Client: My target is the bacterial hydrogenase maturation factor HypA: MHEFSICRDILAAALEEYRALDPAPKRLKAVRVVAGGMHQIIPEYLATAYGILSRDTPAAGSKLDLVIKPVTGRCRECGWEGEIVPPFFQCAACGALAIDLMQGRELYLDRLEVEDHEHERDQGL

The starting design is a 66-residue minibinder: QLSEEEKREIYARVERQYLEDQIKAKKKEKKRKRKIKKKKGTTIVHVIRYIPGAYPLRILYKQLFP

A model of the two together, with the target as the first chain:
Amino acid sequence: MHEFSICRDILAAALEEYRALDPAPKRLKAVRVVAGGMHQIIPEYLATAYGILSRDTPAAGSKLDLVIKPVTGRCRECGWEGEIVPPFFQCAACGALAIDLMQGRELYLDRLEVEDHEHERDQGL
Amino acid sequence: QLSEEEKREIYARVERQYLEDQIKAKKKEKKRKRKIKKKKGTTIVHVIRYIPGAYPLRILYKQLFP
Repeated sequence: MHEFSICRDILAAALEEYRALDPAPKRLKAVRVVAGGMHQIIPEYLATAYGILSRDTPAAGSKLDLVIKPVTGRCRECGWEGEIVPPFFQCAACGALAIDLMQGRELYLDRLEVEDHEHERDQGL
Repeated sequence: QLSEEEKREIYARVERQYLEDQIKAKKKEKKRKRKIKKKKGTTIVHVIRYIPGAYPLRILYKQLFP
């Protein structure tokens, strides 16, 4: 359910951007998503959701390319900076729980890869 | 190992940062620009479009308060 909900919103955004392209491409080849580790996405589950949800859309057969960014934080008590593994929010240097997250909350559609129509090469090609 | 109070403090801190992110994302969306690069029969469309949602908060809540 978690990955399906995220994937639904990813696909909606990707299709909106794809349909706005002019001239219209031949097909959508890939969608790249950057997700911070706070989302705790299981890549296999997201890929499965993408295959199911994209089936009856212009994104059918396209690849979902997921980039996961680590969760990093800064300790308010001692200034330690390092990797955080949710739900465990504890400073590795001093043990405090007051951690400000520096990275890992991102979720964005990064890019589309599309195939152009090849009208090509009639002349001089 | 964590007390209920400690769990609530962790959640509140993350929630505050997430709210701040939503505000920043709205500002970034107003300035968002599409960039197009061609690469031998494949066109790459750089989008950088924030996807709003409370996904991290829901899963974190279930992990802290099962």

How does it sit?

Consultant: Binder residues 43 to 51 pair their backbone with the target strand from L107 to V114. The binder's first helix lies against target F89, L97 and R105, and its second reaches target I6, H39 and P87. Binder R32, R34 and R49 form salt bridges with target E17. Every structure and outcome here is a computed prediction, not a laboratory measurement.

Client: What is the expected effect of R34A with Y55G?

Consultant: It is expected to diminish binding. Binder loop position 34 loses its salt bridge to target E17. In the second helix, glycine gives up tyrosine's hydrogen bond to target D9 and its packing against target S5, I6, H39 and L107. Either loss could matter.

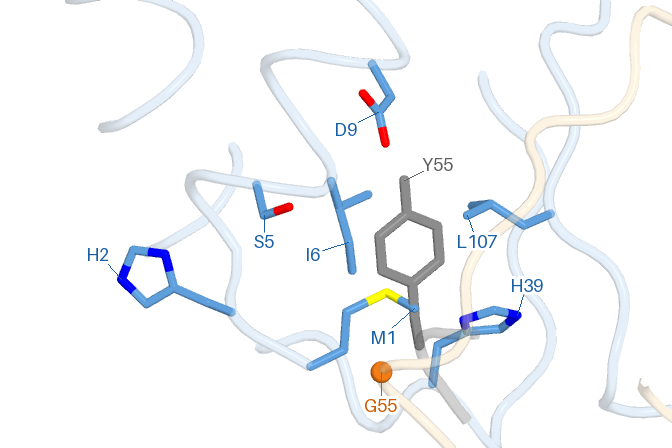
Y55G near target S5, I6, D9 and H39, with the old side chain gray, the new orange and target residues blue. Dashes in these pictures mark polar contacts in a single prediction; the text counts only contacts that most of the models share.

Client: True or false: the Y55W, P56T mutant would outperform the start.

Consultant: False, they are predicted to tie. Of tyrosine's partners, tryptophan keeps only target S5. Threonine next door retains target M38 and H39 and adds a hydrogen bond to H39, possibly compensating. The start remains the working design.

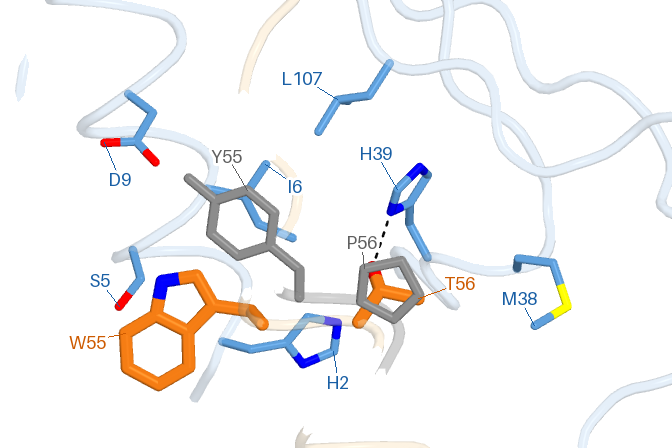
Y55W and P56T beside target S5, D9, M38 and H39.

Client: Do G41H and T42V leave binding intact?

Consultant: No, they impair predicted binding. Valine on the binder strand still touches target K29 but lacks the hydroxyl to hydrogen-bond with it. Histidine in the preceding loop only grazes target E115, and may restrict a backbone that needs glycine's flexibility.

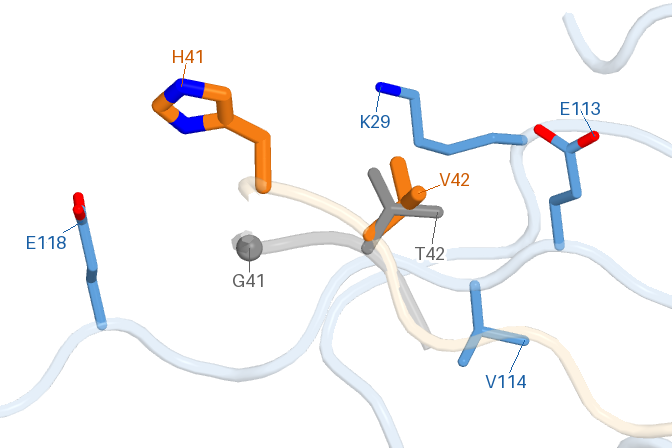
G41H and T42V with target K29, E113, V114 and E118.

Client: What should I expect from Y18F with I48K?

Consultant: A large gain in predicted binding, making this the working design. In the first helix, tyrosine only brushes target R105, whereas phenylalanine settles against target M38 and R105, perhaps because it has no hydroxyl to bury. Lysine preserves isoleucine's packing against target Y108 and backbone bonds to target L109 and D110. The contacts point toward Y18F, but neither substitution is tested alone.

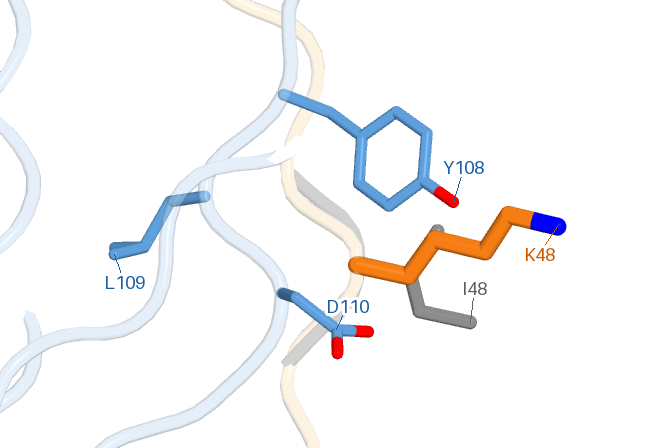
I48K alongside target Y108, L109 and D110.

Client: True or false: adding K40L and Y55G would beat that design.

Consultant: False, the prediction is about level. Binder loop position 40 has no lasting contact either way. Glycine at 55 sheds tyrosine's packing and its bond to target D9, merely skimming target H2. The contacts don't explain why that costs so little. Neither substitution is kept.

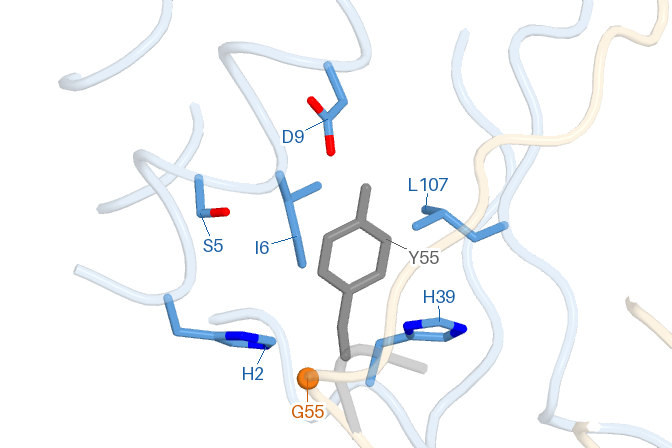
Y55G near target H2, S5, I6 and D9.

Client: Does binding hold up with F18Y and V45W?

Consultant: No, it is predicted to weaken. Restoring tyrosine loses the packing against target M38 and R105. On the binder strand, tryptophan keeps target L21 and reaches target V114, but binder T43 stops packing there, so the bulk may just trade contacts.

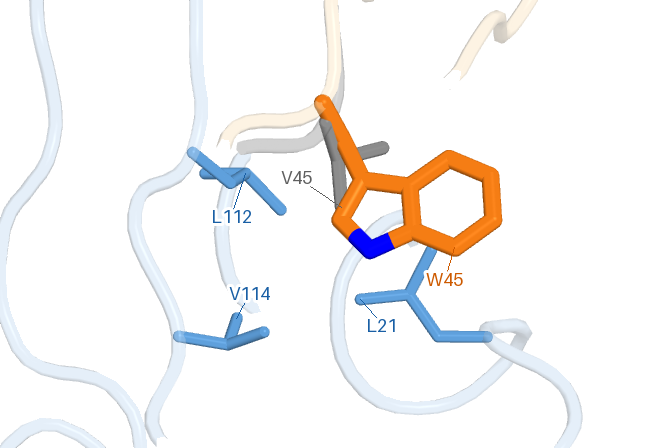
V45W beside target L21, L112 and V114.

Client: How are G41Y and Y55W expected to affect binding?

Consultant: They are expected to diminish it greatly. Tyrosine at 41 keeps the backbone bond to target D116 and adds contact with target E118. Tryptophan holds target H2 and I6 but loses S5, D9 and L107. Since Y55W is tolerated in an earlier pairing, I suspect the loss of glycine.

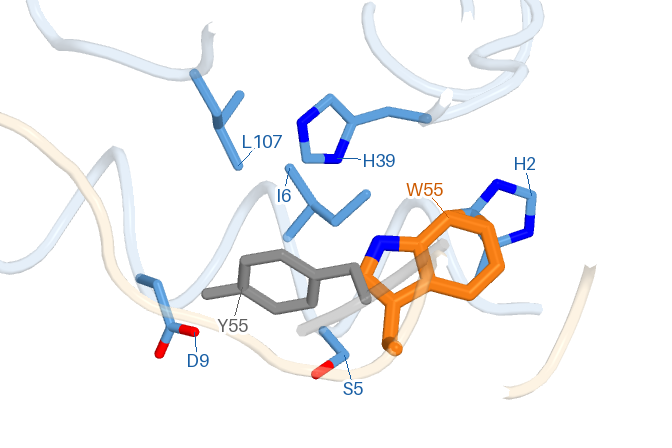
Y55W with target H2, I6, D9 and L107.

Client: True or false: R32L with R49K would outperform the working design.

Consultant: False, it is predicted to underperform. Lysine at binder loop position 49 preserves the salt bridges to target E16 and E17. Leucine at loop position 32 cannot replace arginine's bridge to target E17, suggesting that this acidic patch favors positive partners.

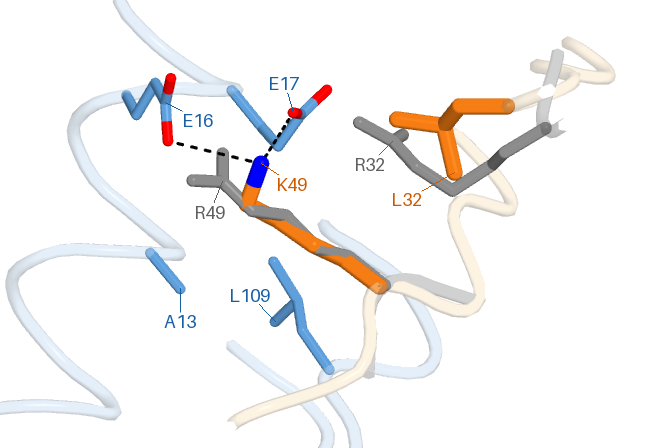
R32L and R49K near target A13, E16, E17 and L109.

Client: Do Q17M and P56A leave binding intact?

Consultant: Yes, and predicted binding improves, so both join the working design. Methionine in the first helix loses glutamine's hydrogen bond to the target L101 backbone but still lies against target D100, L101 and R105. Alanine keeps proline's contacts with target M38 and H39. Binder F18 now reaches target H39, and binder I59 regains target Q40, so the helices may seat better.

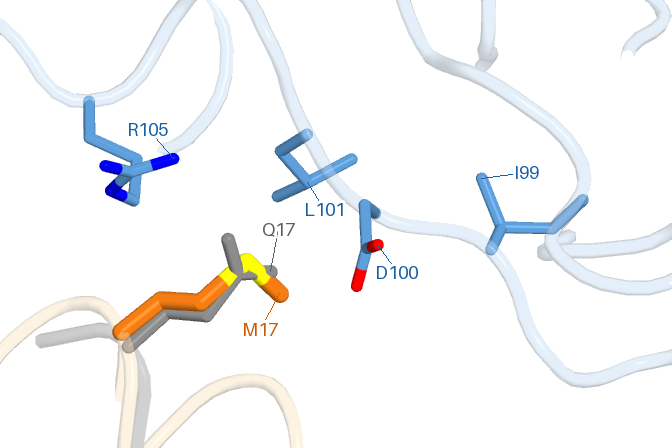
Q17M among target I99, D100, L101 and R105.

Client: What is the expected effect of I44T with I51L?

Consultant: Essentially none is predicted, and neither is kept. Threonine on the binder strand retains target R111 but loses E113. Leucine in the loop exchanges target D9 and Y108 for target I10. Its backbone bond to target L107 survives and may matter more than side-chain shape.

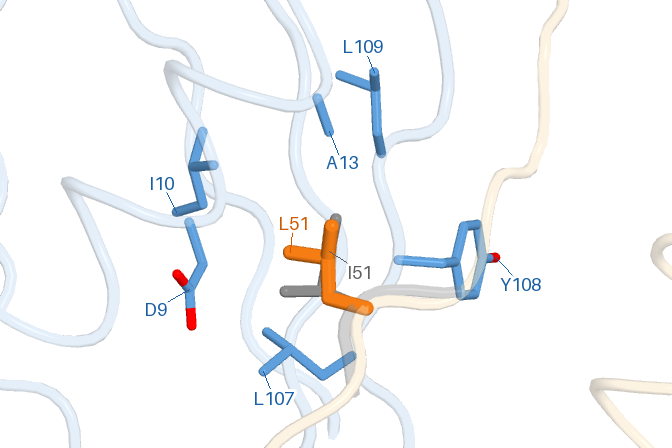
I51L beside target D9, I10, L107 and Y108.

Client: True or false: the L2F, Q22E mutant would do better.

Consultant: False, a tie is predicted, so the working design stands. Near the binder's amino terminus, phenylalanine adds target F88 and Q90 to leucine's contact with target L97, without evident benefit. Position 22 in the first helix makes no stable contact as either residue.

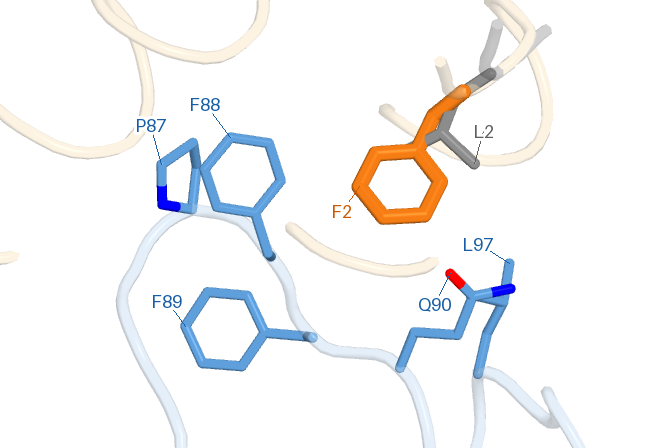
L2F with target F88, F89, Q90 and L97.

Client: Is binding preserved with F18N and V47A?

Consultant: No, predicted binding falls sharply. Small, polar asparagine loses phenylalanine's packing against target M38, H39 and R105. Alanine in the binder loop keeps valine's contacts with target E17, L109 and D110. The missing ring is a plausible cause, though alanine also fills less space.

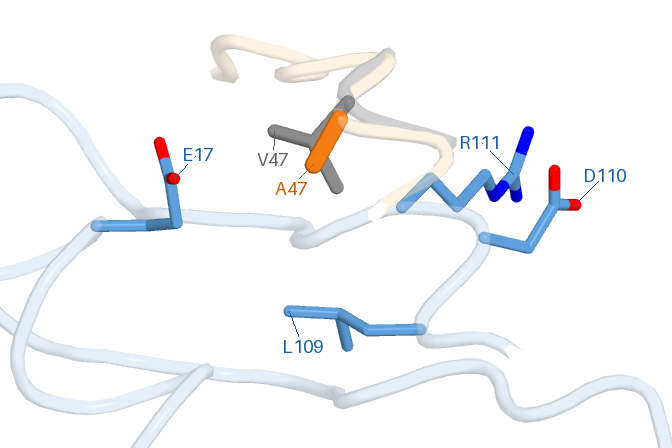
V47A near target E17, L109, D110 and R111.

Client: What would G41A with V47L do?

Consultant: It is expected to weaken binding greatly. Both positions keep their backbone bonds, to target D116 and D110 respectively, and leucine adds target R111 and L112. The contacts don't account for the drop; loop strain or crowding might.

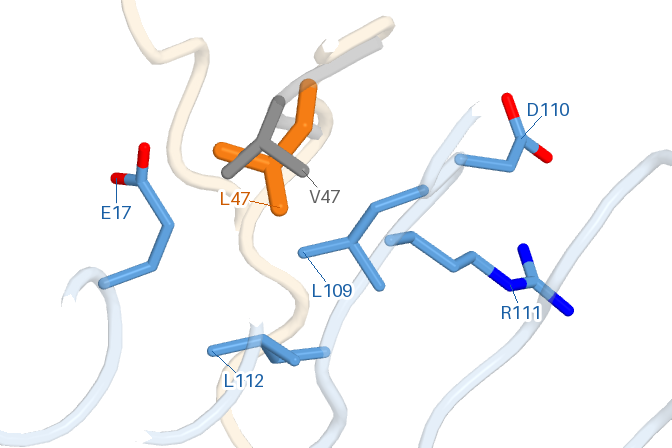
V47L beside target E17, L109, R111 and L112.

Client: True or false: F18Y with Q63M would beat the working design.

Consultant: False, it is predicted to fall far behind. Tyrosine loses the hold on target M38, H39 and R105. Methionine in the second helix stays against target P87 but forfeits glutamine's hydrogen bond to target Q40. Both losses may contribute.

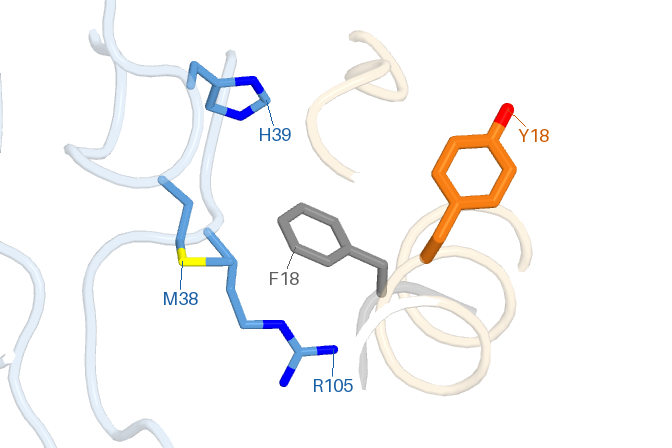
F18Y with target M38, H39 and R105.

Client: Do V45L and I59M leave binding intact?

Consultant: Yes, predicted binding is essentially untouched, and neither is adopted. Leucine keeps valine's contact with target L21 and backbone bond to target L112. Methionine in the second helix retains target Q40 and adds H2. Both sites seem to accept a similar hydrophobic residue.

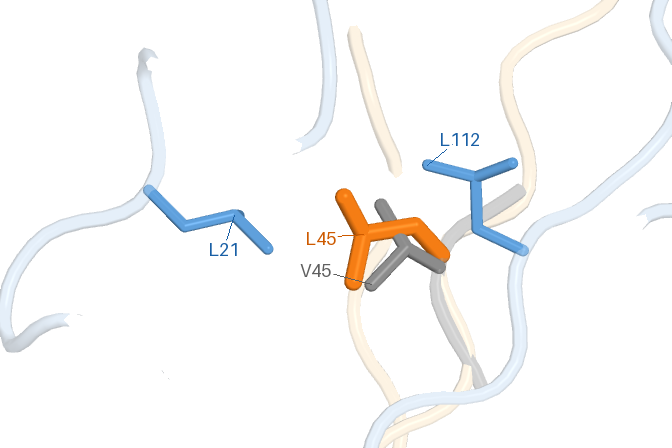
V45L next to target L21 and L112.

Client: What do you expect from R32K with Y55R?

Consultant: Weaker predicted binding. Lysine, though positive, loses the salt bridge to target E17, perhaps for lack of reach. Arginine at 55 bridges to target D9 and hydrogen-bonds to target S5, but gives up target L107, while its helix loses packing against target M38 and Q40.

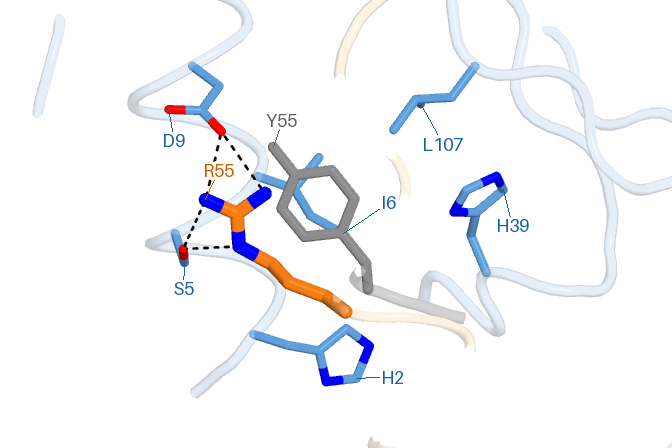
Y55R near target S5, I6, D9 and L107.

Client: Which design is best overall?

Consultant: The one carrying Q17M, Y18F, I48K and P56A, predicted to bind far better than the start, with a confidently modelled interface: QLSEEEKREIYARVERMFLEDQIKAKKKEKKRKRKIKKKKGTTIVHVKRYIPGAYALRILYKQLFP

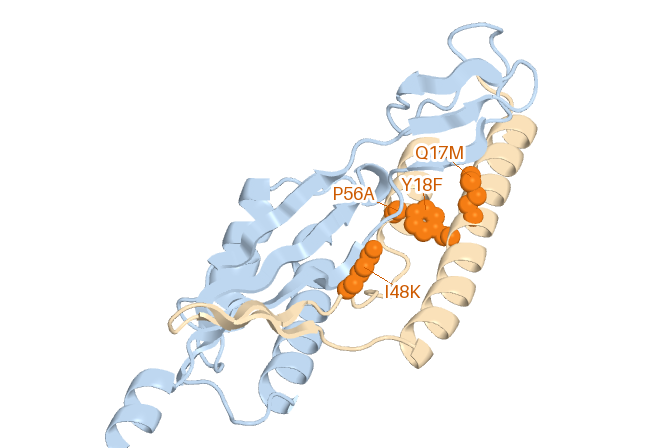
The final complex, with the target pale blue, the binder pale orange and side chains that differ from the start as orange spheres.

Client: So what does this target want from a binder?

Consultant: The predictions favor backbone pairing along target L107 to D116, supported by helix packing. On the binder, they favor phenylalanine at 18 against target M38, H39 and R105, with methionine at 17, lysine at 48 and alanine at 56. Binder arginines at 32 and 34 and a positive residue at 49 suit the acidic patch around target E17. Moderate hydrophobic side chains fit binder positions 45, 51 and 59.

They also favor keeping binder G41 and V47, and the hydrogen-bonding T42 and Q63. Binder Y55 can be dispensable despite its many contacts. Because the substitutions come in pairs, individual preferences are inferences, but the predictions argue against polar groups at binder position 18, any side chain at 41, resizing 47 and giving up the salt bridges to target E17.